# Side chains at the interface of a minibinder and a virion structural protein

The target is a virion structural protein from unclassified Caudoviricetes.

Target sequence: MSQREHIIEIMKTWATTNKCPPEEMALGHLSAMVIYNLRKEVNTIDIFLTPAQYNRWIEAGNEETEDDQGKFIVFYDFTRLRKMTKEQQGQLVNSYEVQVLHPLHLKETFEALEKIESRDPKVRAKDHRAVQDLDVFLRRYW

Starting minibinder sequence: PLFFFFKSPFKDRRASFLLQRLFLRLYAAARAASGDADGEPSEATARRLQRAAVREVRRRERQ

Modelled complex:
Amino acid sequence: MSQREHIIEIMKTWATTNKCPPEEMALGHLSAMVIYNLRKEVNTIDIFLTPAQYNRWIEAGNEETEDDQGKFIVFYDFTRLRKMTKEQQGQLVNSYEVQVLHPLHLKETFEALEKIESRDPKVRAKDHRAVQDLDVFLRRYW
Amino acid sequence: PLFFFFKSPFKDRRASFLLQRLFLRLYAAARAASGDADGEPSEATARRLQRAAVREVRRRERQ
Repeated sequence: MSQREHIIEIMKTWATTNKCPPEEMALGHLSAMVIYNLRKEVNTIDIFLTPAQYNRWIEAGNEETEDDQGKFIVFYDFTRLRKMTKEQQGQLVNSYEVQVLHPLHLKETFEALEKIESRDPKVRAKDHRAVQDLDVFLRRYW
Repeated sequence: PLFFFFKSPFKDRRASFLLQRLFLRLYAAARAASGDADGEPSEATARRLQRAAVREVRRRERQ
């Protein structure tokens, strides 16, 4: 079973287990790039939730942490829960087996990350490559 | 609360993803087996399911 298939099954099972409507959640960041077939493997799964769903976790007392991309809640070690912006919610892509953030919003995220001067240059180089891959993808298929 | 925090004992990413899948399925099955009258499995139950999922991943890796 490929990582892509694992991620899809995790999303579906996560939604059922945590009583989250599938329409209120989407894969983002590098895990979304795996769904788009722009990357084979990732270290983390980023699940973006509508504000209503994200706030359920905050109200239950779960602790937020922060990285260069913003605040998130850790679920089960390597899965990160993040809050969607209004812009992201407005353009969710639902033509795949699971919802994913729009490639334009993924690109904007990586563009912002590669501009952070304190961020590790090797990581910024990966951000730049993600921007390039998303540019090609957007031009060819969107 | 929706979940308890657990760490994967596996260094291999694919084993860790499989572990999360198996745990989530076991958790959902435990909820269904309770007859829906009580809601969420206890923390003790969740820890037992985590251990069972770890054993199953290890069993599969030996094959």

All structures and binding outcomes here are computed predictions, and none has been measured.

## The first helix and its leading loop

Should we expect F17Q with L19N to leave binding intact, or alter it? Alter it, for the worse, the prediction says. Binder F17 lies against target Q3, H6, I7, I10, I45 and F78, while binder L19 meets target Y76. Polar amides probably suit this largely hydrophobic surface poorly, though the variant cannot be placed reliably. The parent sequence, meaning the best design so far, remains the starting one.

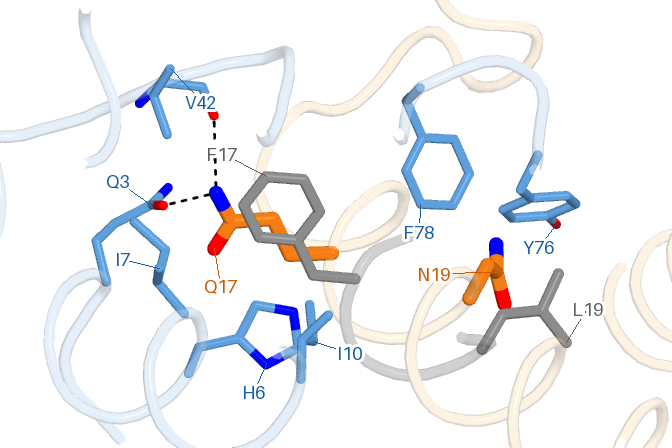
F17Q and L19N near target I7, I10, Y76 and F78, with old side chains gray, new ones orange and target residues blue. Only one of the repeated predictions is pictured each time, with dashes for its possible hydrogen bonds; only those that persist from model to model count as bonds in the text.

What is the expected effect on affinity of K7M with R13E? A decrease. In the parent sequence, loop residue K7 rests on target D77, and helix residue R13 hydrogen-bonds to target N43, including its backbone. Methionine removes a positive charge beside an aspartate, and glutamate cannot donate hydrogen bonds as arginine does. Either could matter, but the new contacts are uncertain.

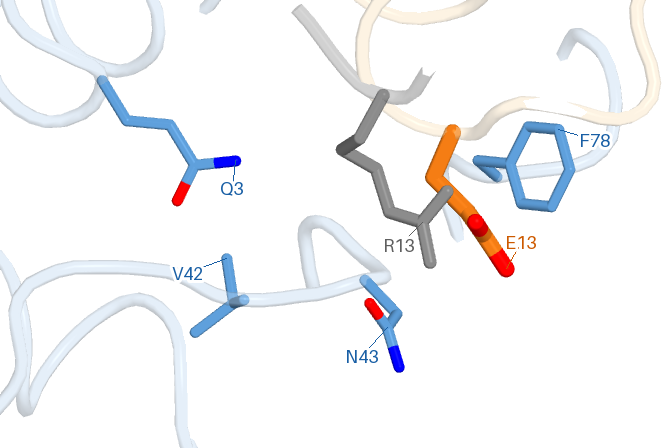
R13E beside target V42, N43 and F78.

What is the predicted binding outcome of L24P with Y27A? A reduction. Binder L24 nestles among target T13, W14, T17 and F75, with a backbone hydrogen bond to T17, which binder Y27 also touches. No dependable pose emerges. Proline may distort the helix, and alanine gives up the aromatic ring.

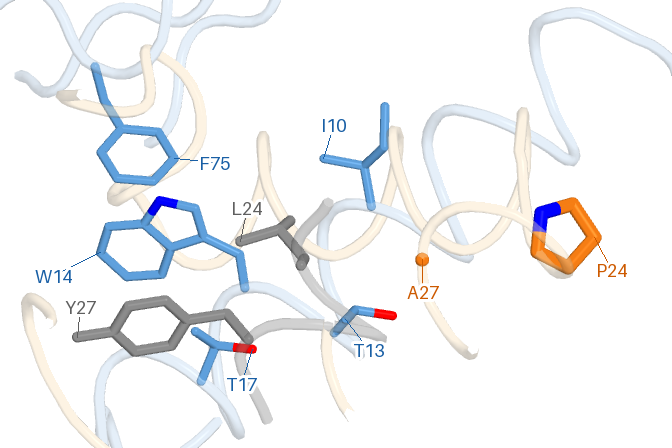
L24P and Y27A, overlaid on the parent's pose, near target T13, W14 and T17.

Is binding expected to stay the same with S8L and L24F? No, it is predicted to weaken. Loop residue S8 of the binder makes a backbone hydrogen bond to target D77. Leucine might reshape that loop, or phenylalanine might crowd target W14 and F75, but without a trustworthy structure both remain guesses.

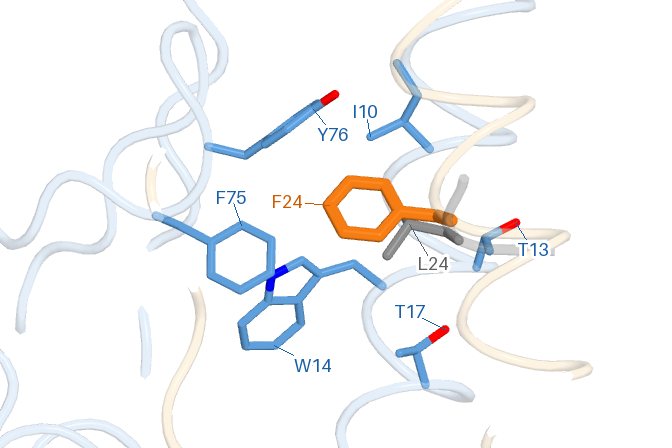
L24F among target T13, W14, T17 and F75.

How should affinity respond to L24E with R31V? With a predicted decrease. Binder R31 hydrogen-bonds to the backbone of target T17, though it sits near the like charge of target K19. Valine would remove both bond and repulsion, while glutamate brings a charge beside target W14 and F75 that may be costly to bury. The variant's placement is unresolved.

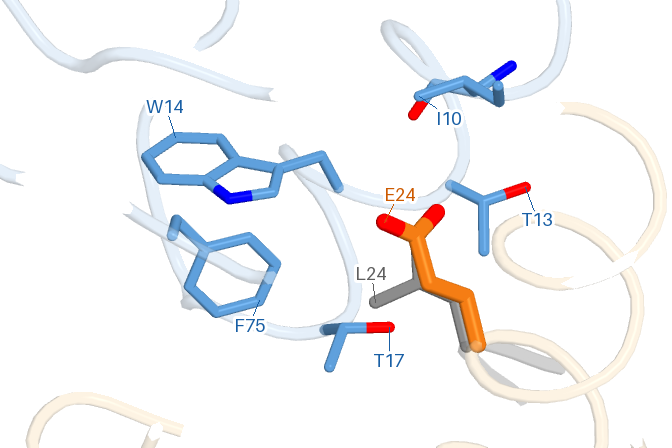
L24E near target I10, W14 and F75.

## Around the target's N-terminal helix

What do L2P and R14Q do to modelled binding? They improve it, and both enter the parent sequence. Binder position 2 has no steady target contact before or after. Binder R14 trades its salt bridge with target E41 for glutamine packing against target Q3, and binder R13 gains contact with target F78. The helix may settle better, or proline may stiffen the loop; the trial cannot separate these effects.

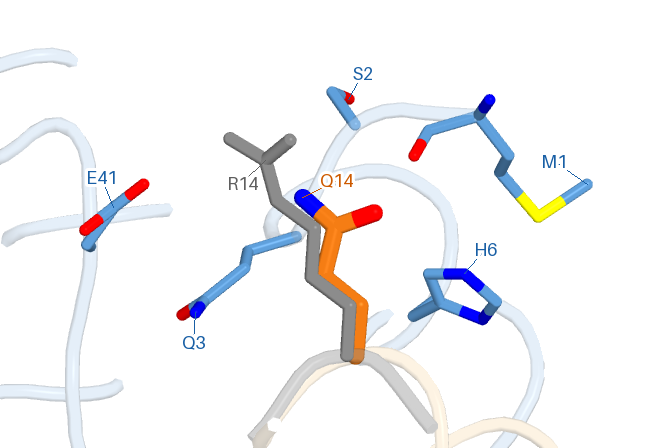
R14Q near target Q3, H6 and E41.

Should F3W with L24I preserve binding or shift it? Shift it, and far for the worse in the prediction. Binder F3 lies against target W57, N62, V74 and F75, where tryptophan would need more room. Isoleucine branches close to the backbone and may fit the helix less well than leucine. No reliable complex is available to check either idea.

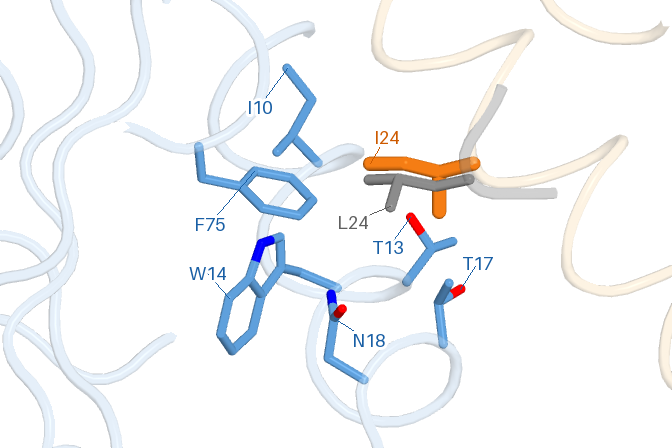
L24I among target T13, W14, T17 and F75.

What happens to expected affinity with R21Y and R25T? It decreases. Binder R21 reaches target M1, H6, E9 and I10 and hydrogen-bonds to H6, whereas tyrosine rests only on target T13. Binder R25 loses its salt bridge to target E9, and threonine merely grazes T13. Binder F6 and K7 also lose their links to target D77, suggesting that the disturbance spreads to the loop.

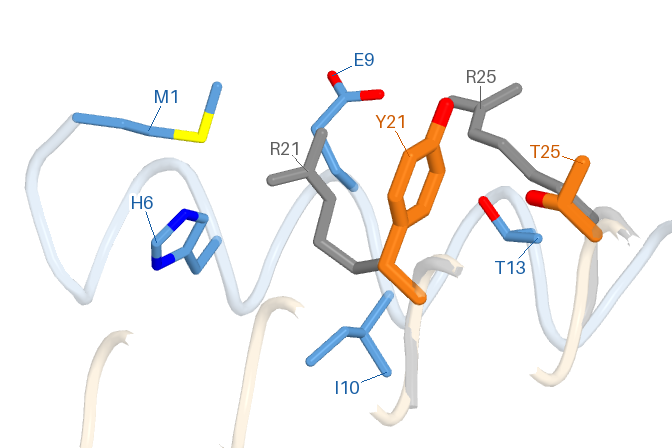
R21Y and R25T facing target H6, E9, I10 and T13.

What is the computed binding outcome of F4D with R21K? A large reduction. Binder F4 only brushes target F75, but aspartate puts a charge near that ring. Lysine keeps the charge of R21 without the broad guanidinium group, which may matter at target H6. The variant finds no convincing position, and neither change can be blamed alone.

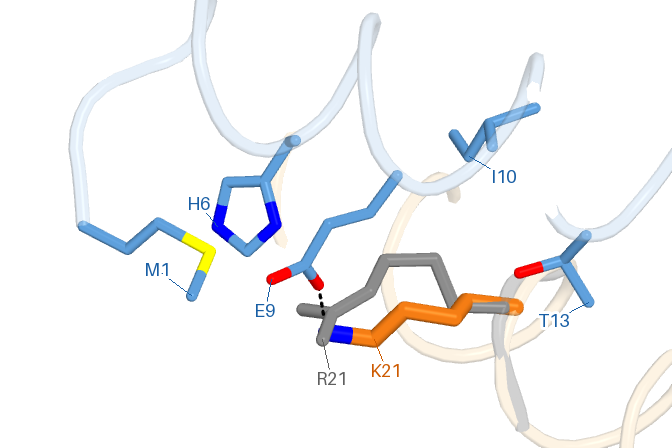
R21K near target M1, H6, E9 and I10.

## The target's aromatic residues

Should we expect L19H alone to leave binding intact? No, predicted binding becomes far worse. Binder L19 only skims target Y76 in this parent, so its contacts do not explain so large a loss, and the variant's are uncertain. Leucine may instead help support the binder's own fold.

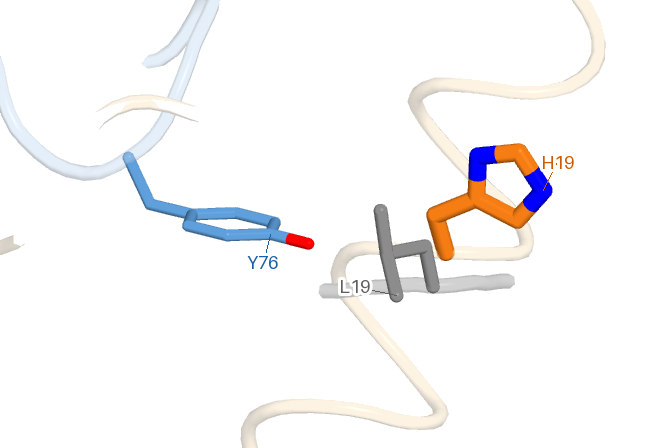
L19H beside target Y76.

What is the expected affinity shift for F3W with K7D? A decrease. Binder K7 lies against target D77, so aspartate would bring like charges together, while tryptophan again adds bulk near target W57 and F75. The pose is unsettled, and since both F3W variants carry another change, its own share is unknown.

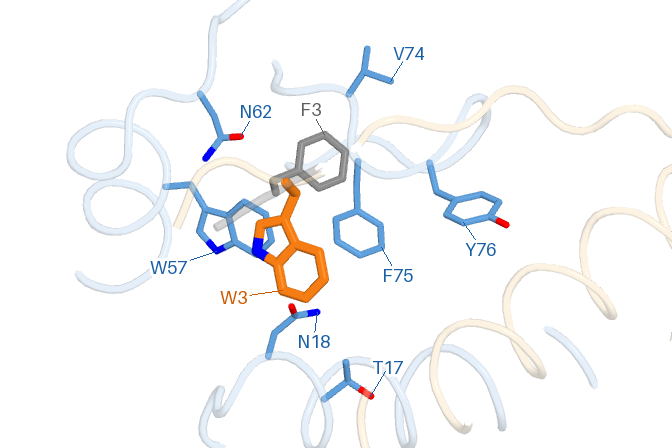
F3W near target W57, N62, V74 and F75.

How does predicted binding fare with P1D? It is reduced. The binder's first residue stops packing against target R56 and W57 and instead makes a backbone hydrogen bond to target N62. That bond apparently does not repay the loss of proline's nonpolar contact.

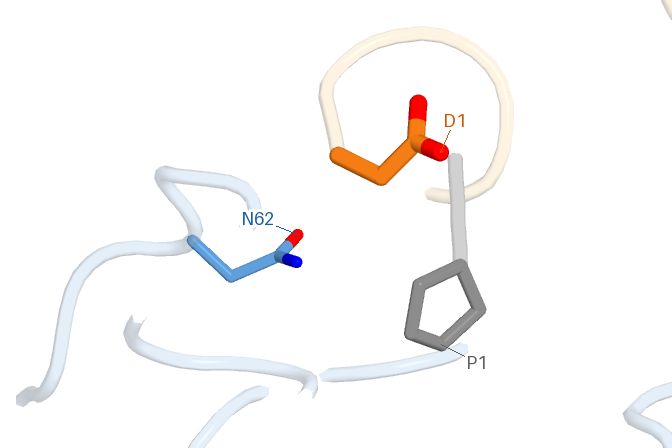
P1D beside target N62, with the old binder overlaid on the new pose.

Would L24R leave binding as it is? No, it is predicted to fall sharply. Arginine puts a long, charged side chain where binder L24 fits against target T13, W14, T17 and F75. Although no credible pose results, this isolated change suggests that the site resists its size, its charge or both.

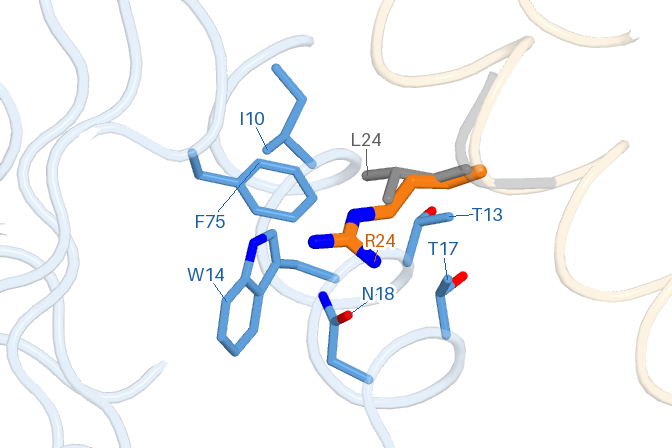
L24R, overlaid on the parent's pose, among target T13, W14, T17 and F75.

## The helix face and the loop's edge

What is the expected effect on affinity of R21I with L24Q? An increase, and both join the parent sequence. Binder I21 still meets target H6, E9 and I10, though the M1 contact and H6 hydrogen bond are gone. Binder Q24 gives up target F75 but stays against T13 and W14, keeps the backbone bond to T17, and adds hydrogen bonds to T13 and the backbone of I10.

Elsewhere, binder Q14 and A28 loosen from target Q3 and T17, respectively. A neutral amide plausibly satisfies polar groups that leucine cannot, without glutamate's charge, but the credit belongs to the pair.

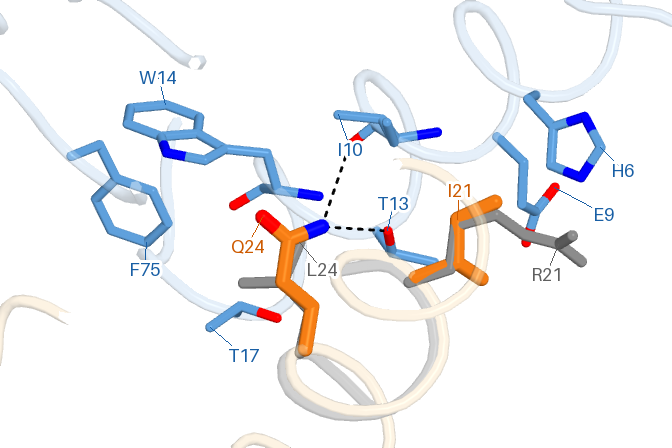
R21I and L24Q facing target H6, E9, I10, T13 and W14.

What is the modelled binding outcome of Q20E? A large reduction. Binder E20 retains the packing against target Y76 and F78 and the hydrogen bond to T79, but loses I10. Binder Q24 loses its bonds to target I10 and T13, and binder F6 its backbone bond to target D77. New contacts from binder P1 to target N62 and binder Q14 to target H6 do not compensate. A charge in this central position probably unsettles the surrounding interface.

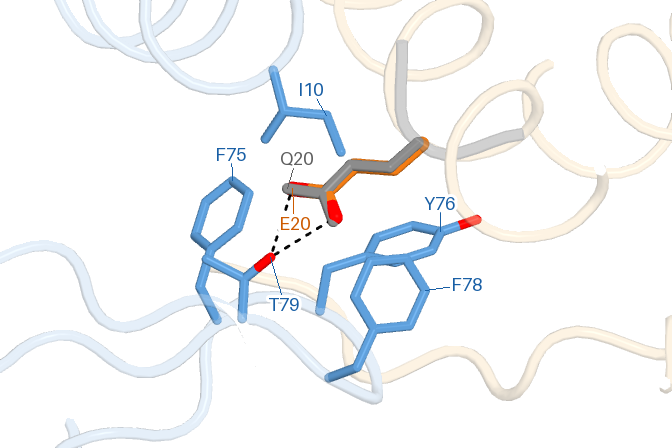
Q20E among target I10, Y76, F78 and T79.

Should we expect F3R to leave binding intact, or alter it? Leave it about intact, by prediction, so the parent sequence keeps F3. That loop residue now rests only on target N62. Arginine meets target G61 instead, and binder P1 gains target A60, which looks like an even exchange of peripheral contacts.

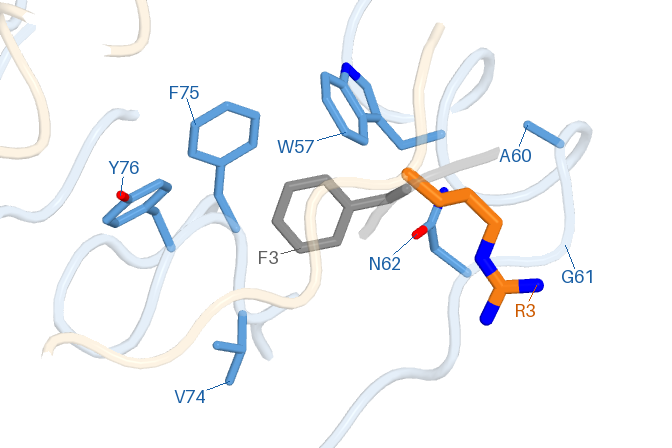
F3R near target A60, G61 and N62.

What is the expected affinity shift for A28T? An increase, and the change is kept. Binder A28 hardly reaches target T16 and T17, whereas threonine packs against T16 and hydrogen-bonds to T17. Its methyl and hydroxyl groups seem to suit these neighbors well enough to outweigh the lost contact between binder F17 and target V42.

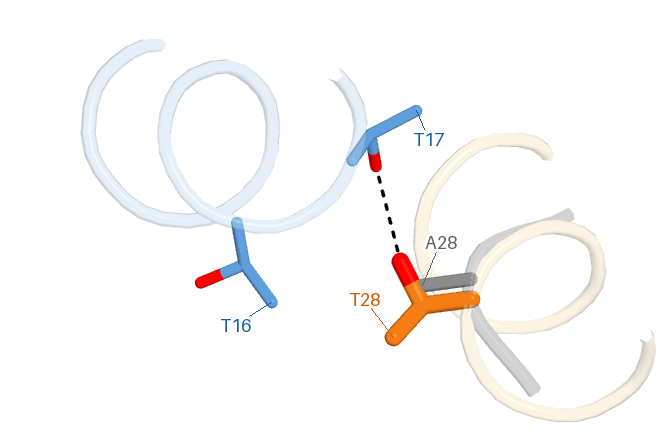
A28T beside target T16 and T17.

## The whole interface

The best design carries L2P, R14Q, R21I, L24Q and A28T, and is predicted to bind far better than the start.

Its sequence: PPFFFFKSPFKDRQASFLLQILFQRLYTAARAASGDADGEPSEATARRLQRAAVREVRRRERQ

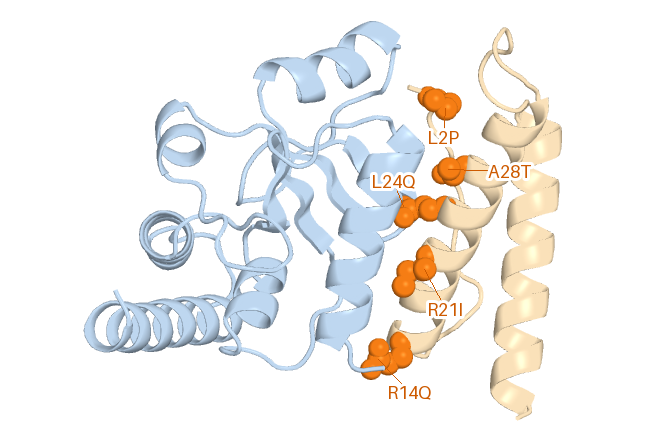
The final complex, with the target pale blue, the binder pale orange and side chains that differ from the start as orange spheres.

The predictions favor a binder helix that combines hydrophobic packing with neutral hydrogen bonding. Aromatic F17 covers the patch around target I7, I10 and F78, uncharged Q20 reaches target T79, and small, polar T28 engages target T16 and T17. Nonpolar I21 and the amide of Q24 are favored together, as are P2 and Q14, and leucine is preferred to histidine at binder position 19.

Around this core, the favored design keeps P1 against target R56 and W57, loop residues 6 to 8 along target D77, R13 at target N43, and R25 paired with target E9. Binder position 3 tolerates arginine. The clearest things to avoid are negative charge at binder positions 1 and 20 and arginine at 24. Proline, phenylalanine, glutamate and isoleucine at 24 also accompany weaker predicted binding, though each appears only alongside another change.